# Side-chain substitutions in a minibinder against adenine phosphoribosyltransferase

The target is adenine phosphoribosyltransferase, a purine salvage enzyme, from a yeast of the Candida/Lodderomyces clade. Its binding site comprises an exposed strand edge, an adjoining hydrophobic surface and several loops bearing charged residues.

Target sequence: MTDKVKEISELAKELKTHLKQFPNFPQEGILFEDFLPIFADPSLFNKLITAFKLHIGDKKIDYVIGLESRGFLFGPTLALALNAGFVPVRKPGKLPGPVYSVEFQKEYGSDKFELQQDVIPKGARVLIVDDILATGGSAYGAGELALKANAEIVEFLFVMELDFLKGRDKLHAPVFTLFGGQEEKFTN

Starting minibinder, 68 residues: GKVKVFLEDVTEENLRKVLERARRKRAKRIVIYTFVNDEEARKLLRRFRRLAKKYGIEVRTVVFGLSQ

Backbone model:
Amino acid sequence: MTDKVKEISELAKELKTHLKQFPNFPQEGILFEDFLPIFADPSLFNKLITAFKLHIGDKKIDYVIGLESRGFLFGPTLALALNAGFVPVRKPGKLPGPVYSVEFQKEYGSDKFELQQDVIPKGARVLIVDDILATGGSAYGAGELALKANAEIVEFLFVMELDFLKGRDKLHAPVFTLFGGQEEKFTN
Amino acid sequence: GKVKVFLEDVTEENLRKVLERARRKRAKRIVIYTFVNDEEARKLLRRFRRLAKKYGIEVRTVVFGLSQ
Repeated sequence: MTDKVKEISELAKELKTHLKQFPNFPQEGILFEDFLPIFADPSLFNKLITAFKLHIGDKKIDYVIGLESRGFLFGPTLALALNAGFVPVRKPGKLPGPVYSVEFQKEYGSDKFELQQDVIPKGARVLIVDDILATGGSAYGAGELALKANAEIVEFLFVMELDFLKGRDKLHAPVFTLFGGQEEKFTN
Repeated sequence: GKVKVFLEDVTEENLRKVLERARRKRAKRIVIYTFVNDEEARKLLRRFRRLAKKYGIEVRTVVFGLSQ
């Protein structure tokens, strides 16, 4: 247990060092934080999946639910690594057949997500994943959809968390994130 | 002080609300975190920075890439 936690922490530290920041791109006053290096480099991508797999351990997972569209970046790969299925949560009008639907709150306003009915069996054990936990609204919406399907939400998983937004506080199950957000560093 | 806000949508109305909040709090800096980086959003952010500067407020924006 201690060695596993230490290994996850060291993987997370390494992965965080590969995020690239581009100050004043594409224009003055914007700091662009680029996540592509983690996914474009197969060694780094494998380390990301390994860290999540180590964290989950021997827990039984039937499905990984990924949020459109950033959860699609690694959700299917994680599902395969866990011998689980992948099921997307999408914006309205993109999923065929009957759907569950939910409205979730944003900083300003609201939006909607959908999940196909009859894909996730009642009692199935699921993970809900996305790349960044911000306000927690979209993740909360995905959690509501999983509950409408009568699934058991084992955990929410994210690569990065913007801690100051406290988005984890509203979520239905434990939350695991690899690392927090970086302190903004602007030239000048 | 500063005001930090995450904007799922970068719109004129949302930016106005951010400015109003910053002015009420007498903030000297606004930091906007967002996934949005389309041309219309960039145009609005440029105008917003100029407007906020008139009130002595510096605006910085953090955009997370590959987010849509």

The binder's third strand pairs with the backbone of target Gly29, Leu31 and Glu33. Its first strand and first helix meet the target's Lys106–Tyr108 loop, while its second helix lies against target Pro26–Gly29. All structures and binding outcomes here are computed predictions, not measurements.

## Lys4→Arg/Phe35→Lys/Val63→Ile/Gly65→Asn

In this variant, the predicted interaction with the target is stronger than in the starting design. Binder Lys35, in a loop, still lies against target Arg70 and Ile132 and adds a salt bridge to Asp131, which may outweigh repulsion from Arg70. Binder Ile63 and Asn65 preserve the strand pairing, with Asn65 newly touching target Phe32, and binder Arg4 stays on target Phe164. No substitution is isolated, and all four carry forward as the working design.

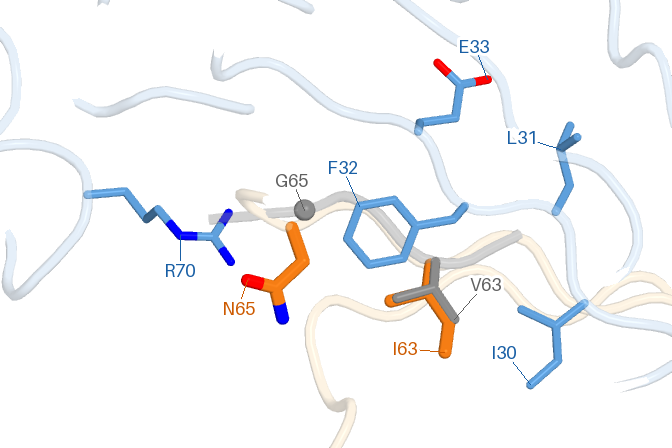
Val63→Ile/Gly65→Asn near target Ile30–Glu33, with old side chains gray, new ones orange and target residues blue. The close-ups each come from a single predicted structure, whose polar contacts are dashed; the text counts only contacts that most of the models share.

## Arg4→Tyr/Tyr33→Ile/Val62→Gln/Ser67→Tyr

In the predictions, this combination appears to compromise binding severely. No reliable placement of the binder emerges, so new contacts cannot be assigned. In the working design, binder Tyr33 on the second strand rests against target Leu162 and Phe164 and hydrogen-bonds to Glu184, a bond that an isoleucine side chain cannot make.

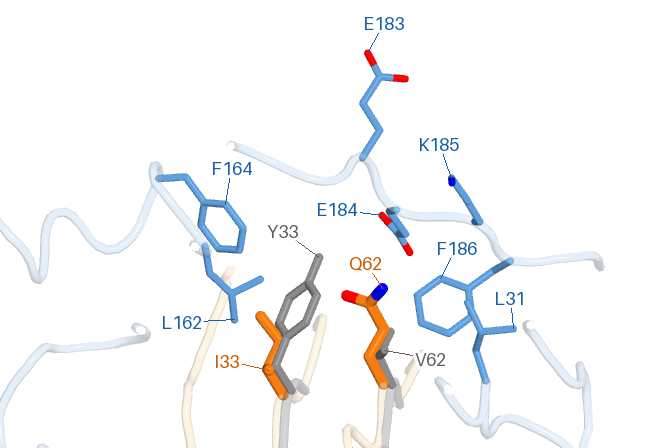
Val62→Gln/Tyr33→Ile near target Leu31, Leu162, Phe164 and Glu184.

## Val5→Phe/Tyr33→Ser/Lys35→Phe/Val62→Ile

With these substitutions, predicted affinity falls sharply. Restoring binder Phe35 removes the salt bridge to target Asp131, and the small binder Ser33 gives up most of tyrosine's packing. Binder Phe5 leaves target Glu107, while binder Ile62 only grazes the target strand. A new salt bridge from binder Arg4 to target Glu183 apparently does not compensate.

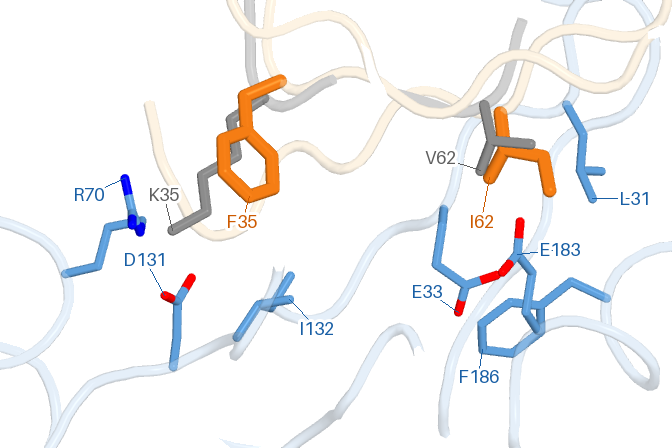
Lys35→Phe/Val62→Ile near target Leu31, Arg70, Asp131 and Ile132.

## Arg42→Tyr/Leu51→Glu/Leu66→Phe

All told, this variant is predicted to bind more strongly. In the binder's terminal loop, Leu66 touches target Phe35 and Leu73, whereas Phe66 reaches target Phe35, Phe39, Asp131, Ile132 and Val159. Better filling of this largely hydrophobic pocket is a plausible cause, though it is not tested alone. Binder Tyr42 retains contact with target Pro26 and Gln27, and binder Glu51 makes no lasting contact. All three enter the working design.

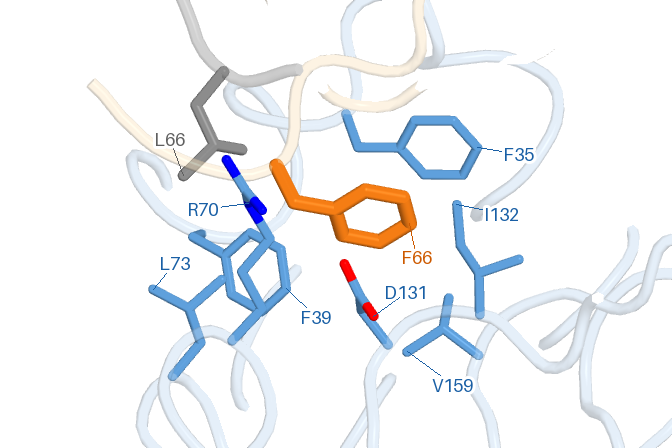
Leu66→Phe among target Phe35, Phe39, Ile132 and Val159.

## Glu8→Lys/Arg49→Gln/Phe64→Met

If the binder takes on these substitutions, its engagement with the target is expected to be impaired. Binder Lys8 trades contacts with target Lys106 and Glu107 for a salt bridge to Asp111. Neutral binder Gln49 replaces the salt bridge to target Glu28 with a hydrogen bond to its backbone. Binder Met64 keeps the ring's hydrophobic partners but loses target Glu33.

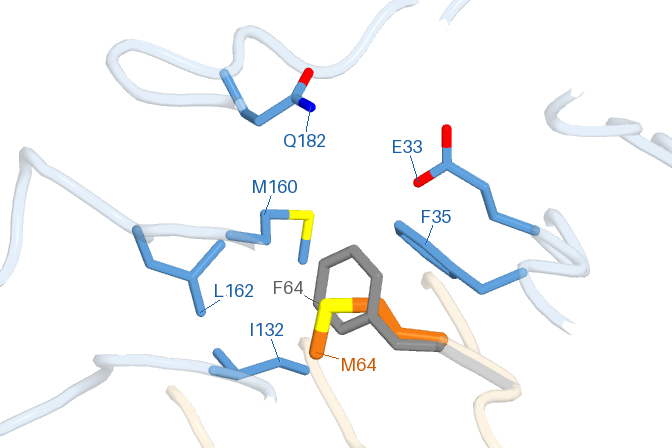
Phe64→Met near target Glu33, Phe35, Ile132 and Met160.

## Phe6→Leu/Leu45→Tyr/Phe66→Met

In this variant, the modelled interaction is greatly weakened. On the binder's first strand, Leu6 keeps target Ala134 but no longer reaches Leu162 or Leu165. Binder Met66 loses target Phe39 and Val159, and binder position 45 remains peripheral. Replacing both rings probably leaves hydrophobic surface poorly covered.

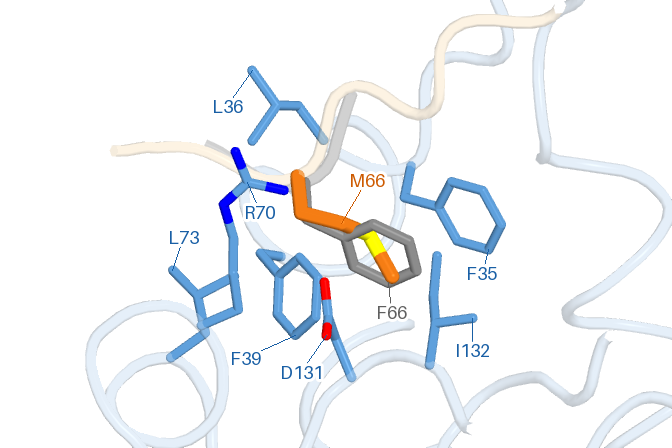
Phe66→Met near target Phe35, Phe39 and Ile132.

## Asn37→Asp/Val62→Ser/Phe64→Ile/Phe66→Trp

As computed, this set appears to compromise binding. Binder Trp66 contacts target Leu36 and Leu73 in place of Asp131, Ile132 and Val159, suggesting that the larger ring cannot sit where phenylalanine does. Binder Ile64 loses target Glu33, and binder Asn65 loses its hydrogen bond to target Asp34. Binder positions 37 and 62 remain marginal.

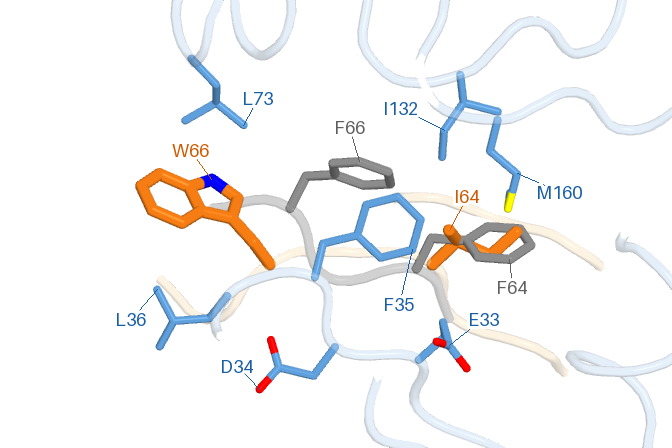
Phe66→Trp/Phe64→Ile near target Phe35, Leu36, Leu73 and Ile132.

## Arg21→Ile/Tyr42→Glu/Arg49→Gln

With these helix substitutions, predicted affinity drops steeply. Binder Ile21 rests on target Tyr108 but forfeits the salt bridge to Glu107, and binder Gln49 forfeits the one to target Glu28. Binder Glu42 loses the backbone hydrogen bond to target Gln27. A more negative binder probably suits these acidic loops poorly.

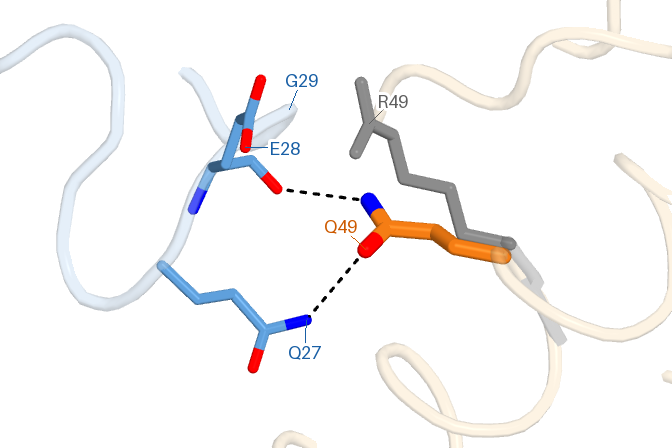
Arg49→Gln beside target Gln27, Glu28 and Gly29.

## Arg29→Thr/Val31→Arg/Ile63→Asn/Ser67→Tyr

Overall, this design is predicted to bind much more weakly. Binder Asn63 maintains strand pairing but loses the packing on target Ile30 and Phe32, which likely calls for a nonpolar side chain. Binder Tyr67 gains target Arg70 and Leu73, yet neighboring binder Asn65 loses a backbone bond to target Phe35. Binder Arg31 forms a salt bridge with target Glu184 as binder Lys2 loses its own, and binder Thr29 has no stable partner.

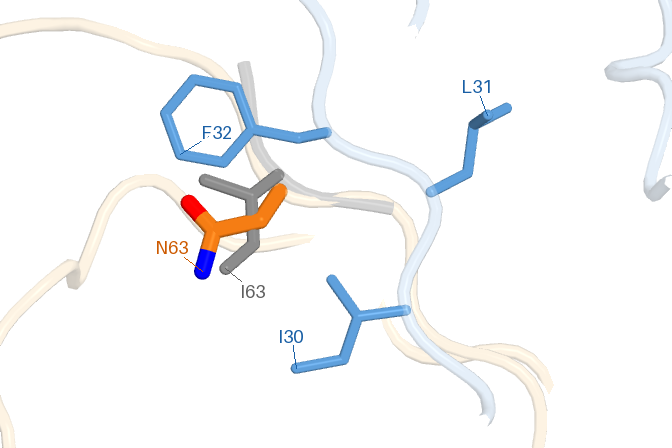
Ile63→Asn against target Ile30, Leu31 and Phe32.

## Tyr42→Glu/Thr61→Tyr/Val62→Pro

If the binder adopts this set, its engagement is expected to be severely impaired. The complex cannot be modelled with confidence, so any explanation is tentative. Binder Thr61 ordinarily pairs with target Gly29 and Leu31, and an adjacent proline, with its constrained backbone and missing amide hydrogen, could distort the binder's strand.

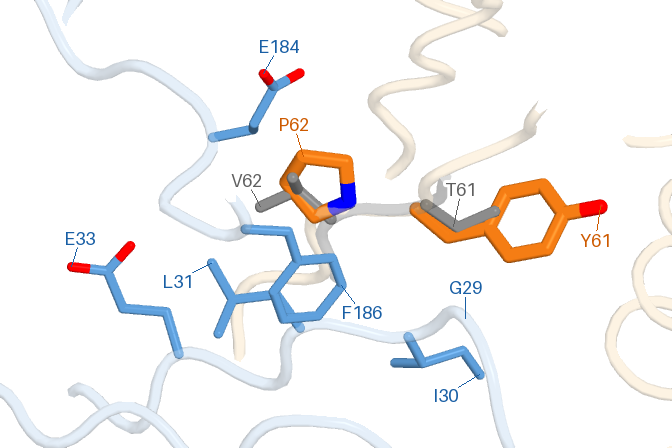
Thr61→Tyr/Val62→Pro near target Gly29, Ile30 and Leu31.

## Phe6→Ile/Tyr33→His/Arg49→Lys/Val62→Ile

In this variant, the computed interaction is far weaker. Binder Ile6 exchanges target Ala134 and Leu162 for Glu107, and binder Lys49, although still positive, loses the salt bridge to target Glu28. Binder His33 retains tyrosine's partners, and binder Ile62 gains packing. The losses suggest that shape and reach matter even when chemical class is conserved.

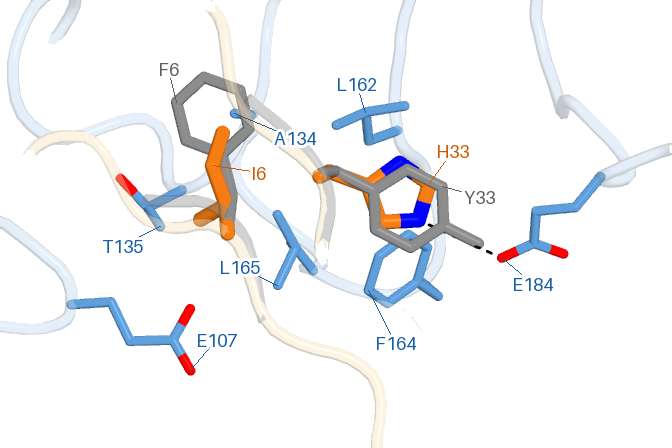
Phe6→Ile/Tyr33→His near target Glu107, Ala134, Leu162 and Phe164.

## Phe6→Leu/Lys35→His/Arg46→Leu

By prediction, these substitutions appear to compromise binding heavily. Binder Leu6 again falls short of target Leu162 and Leu165. Binder His35 hydrogen-bonds to target Arg70 and Asp131 but lacks lysine's salt bridge, while binder Leu46 touches target Gln27 without arginine's hydrogen bond. Any of these losses may contribute.

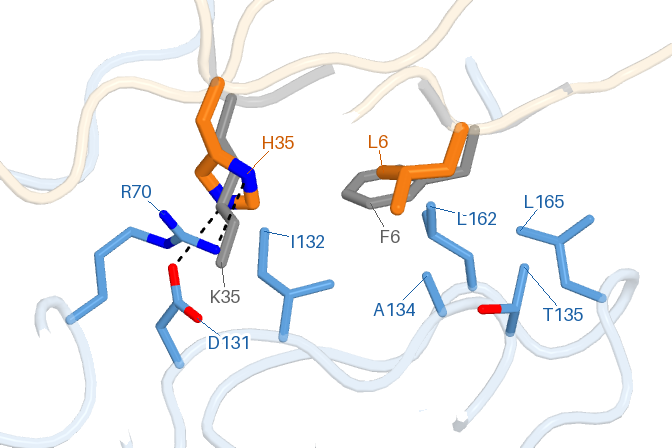
Lys35→His/Phe6→Leu near target Arg70, Asp131, Ala134 and Leu162.

## Leu7→Arg/Val62→Leu/Asn65→Arg

With this combination, modelled affinity falls. Binder Arg7 and Arg65 form salt bridges to target Glu107 and Asp34 but give up packing on target Tyr108 and Leu36, respectively. Binder Leu62 settles against target Leu31 and Phe186. The new ion pairs may be worth less than the lost contacts, which also include the salt bridge from binder Lys2 to target Glu184.

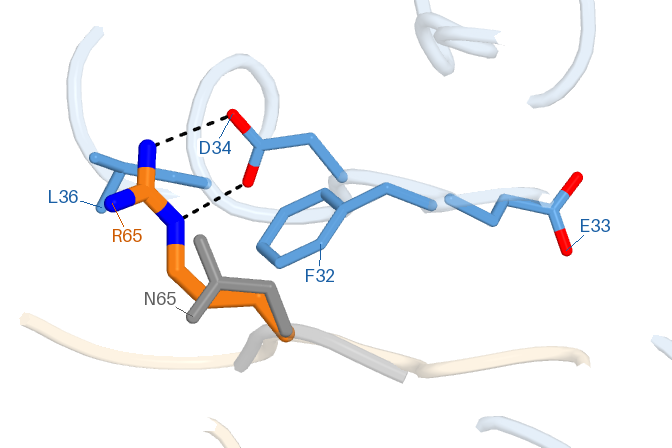
Asn65→Arg beside target Phe32, Asp34 and Leu36.

## Asn37→Phe/Phe64→Trp/Phe66→Leu

On balance, this variant is predicted to bind more weakly. Binder Phe37 gains packing on target Phe32, and binder Trp64 adds a hydrogen bond to target Glu33. Binder Leu66, however, contacts only target Arg70, so vacating the hydrophobic pocket is the likeliest cost.

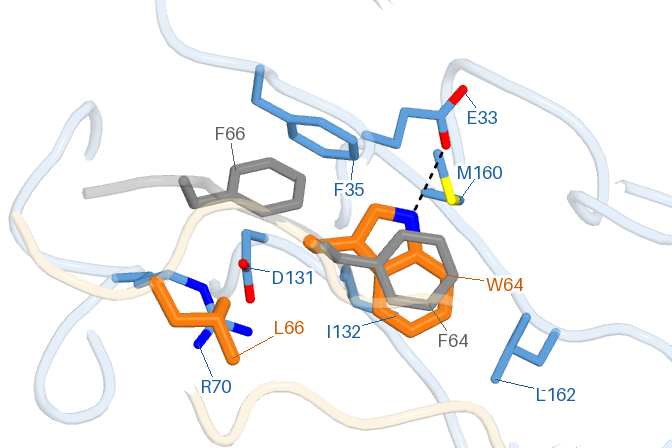
Phe64→Trp/Phe66→Leu near target Glu33, Phe35, Arg70 and Ile132.

## Arg49→Val/Arg60→Trp/Val62→Tyr

If the binder carries these substitutions, its engagement is expected to suffer. The short binder Val49 loses target Glu28 and Gly29. Binder Trp60 stays against target Phe186 but no longer hydrogen-bonds to its backbone. Added packing by binder Tyr62, and its hydrogen bond to the backbone of target Lys185, seem insufficient to offset this.

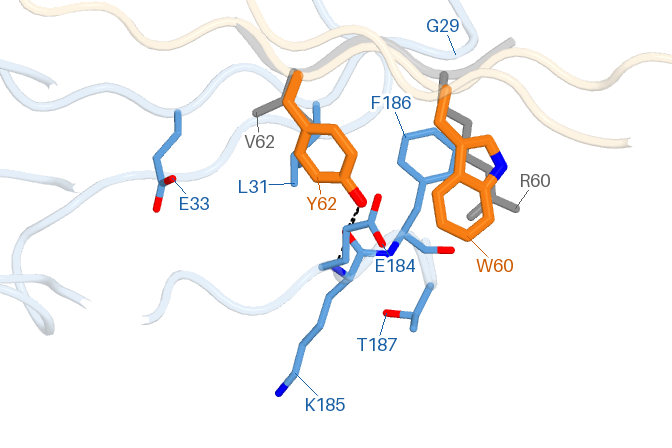
Val62→Tyr/Arg60→Trp near target Leu31, Lys185 and Phe186.

## Lys43→Arg/Glu58→Asp/Ser67→Gly

In this variant, the predicted interaction is strengthened. Direct contacts do not explain why: binder positions 43 and 58 have no persistent target partner before or after, and position 67 only skims the surface. Elsewhere, binder Lys2 gains a hydrogen bond to target Asn188, and binder Arg29 to target Thr187 and Asn188, while contacts with target Glu184 are lost. Glycine may also ease the loop beside binder Phe66. All three substitutions join the working design.

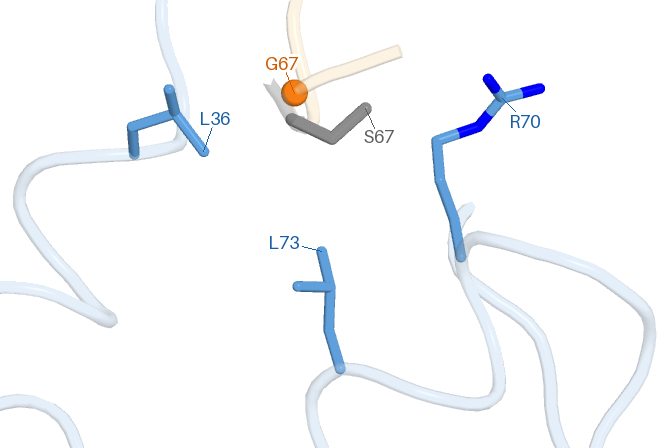
Ser67→Gly near target Leu36, Arg70 and Leu73.

## Arg29→Asn/Asn37→Phe/Arg60→Gly/Gln68→Asn

As modelled, this set appears to compromise binding greatly, and the binder's position is uncertain. In the working design, binder Arg29 and Arg60 hydrogen-bond to the target's C-terminal backbone, binder Gln68 bonds to target Ser69 and Arg70, and binder Asn37 touches target Phe32. Shorter replacements for the arginines and glutamine may be unable to span those distances.

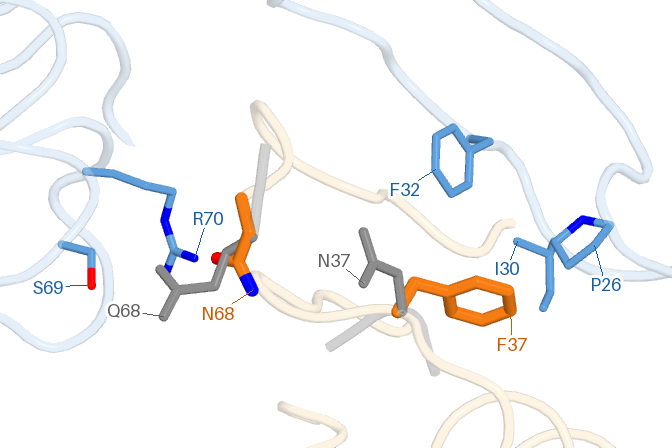
Asn37→Phe/Gln68→Asn, laid onto the earlier design's pose, near target Phe32, Ser69 and Arg70.

## Lys35→Leu/Arg49→Ile/Ile63→Lys

With these substitutions, computed affinity falls sharply. Binder Leu35 loses target Asp131 and Ile132, and binder Ile49 scarcely reaches target Glu28. Binder Lys63 retains strand pairing but loses target Ile30. The set removes positive charge near acidic residues and places it on a hydrophobic patch, both probably unfavorable.

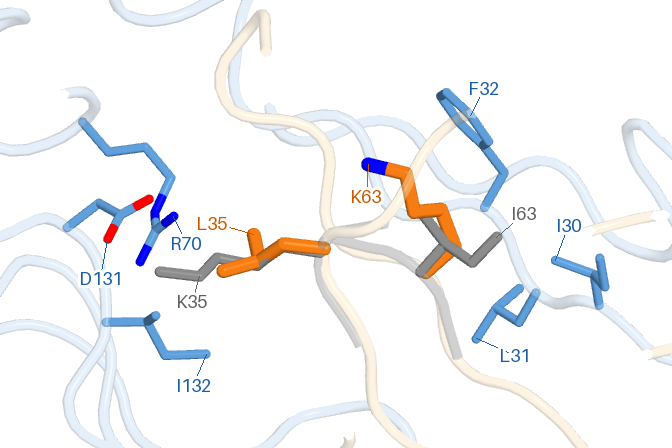
Ile63→Lys/Lys35→Leu near target Ile30, Phe32, Arg70 and Asp131.

## The resulting design and what the target favors

The best design combines Lys4→Arg/Phe35→Lys/Val63→Ile/Gly65→Asn, Arg42→Tyr/Leu51→Glu/Leu66→Phe and Lys43→Arg/Glu58→Asp/Ser67→Gly. It is predicted to bind far more strongly than the starting design, with a confidently modelled interface.

Final sequence: GKVRVFLEDVTEENLRKVLERARRKRAKRIVIYTKVNDEEAYRLLRRFRREAKKYGIDVRTVIFNFGQ

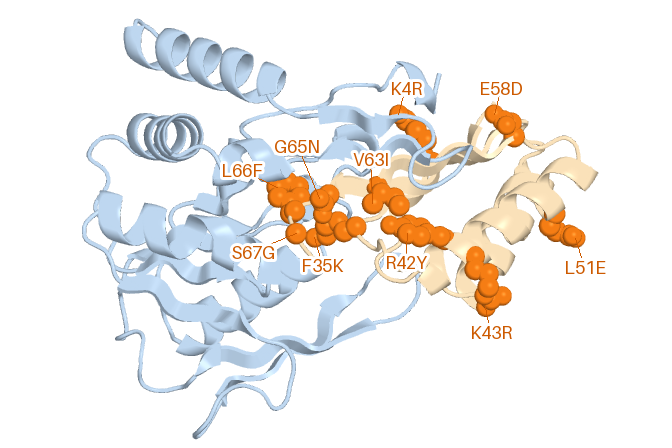
The whole final complex, with the target pale blue, the binder pale orange and side chains that differ from the start as orange spheres.

Because substitutions always come in groups, preferences at single positions are inferences. The predictions favor an intact binder strand at positions 61–65 paired with the target's edge. Along it, nonpolar Ile63 covers target Ile30 and Phe32, and binder Asn65 hydrogen-bonds to target Asp34. Phenylalanine is favored at binder positions 6, 64 and 66, which cover the hydrophobic surface around target Phe35, Ile132 and Leu162. Every design with an aliphatic residue or tryptophan replacing one of these rings fares worse.

Around this core, the predictions favor binder Lys35 beside target Asp131, arginines at binder positions 21, 46 and 49 facing the acidic loops, and binder Arg29 and Arg60 reaching the target's C terminus. They disfavor designs that remove these charges, put proline in the pairing strand, make binder position 63 polar or place a bulky ring at 67. Added contacts at binder position 62 and new peripheral salt bridges do not rescue designs that give up established packing or charge pairs.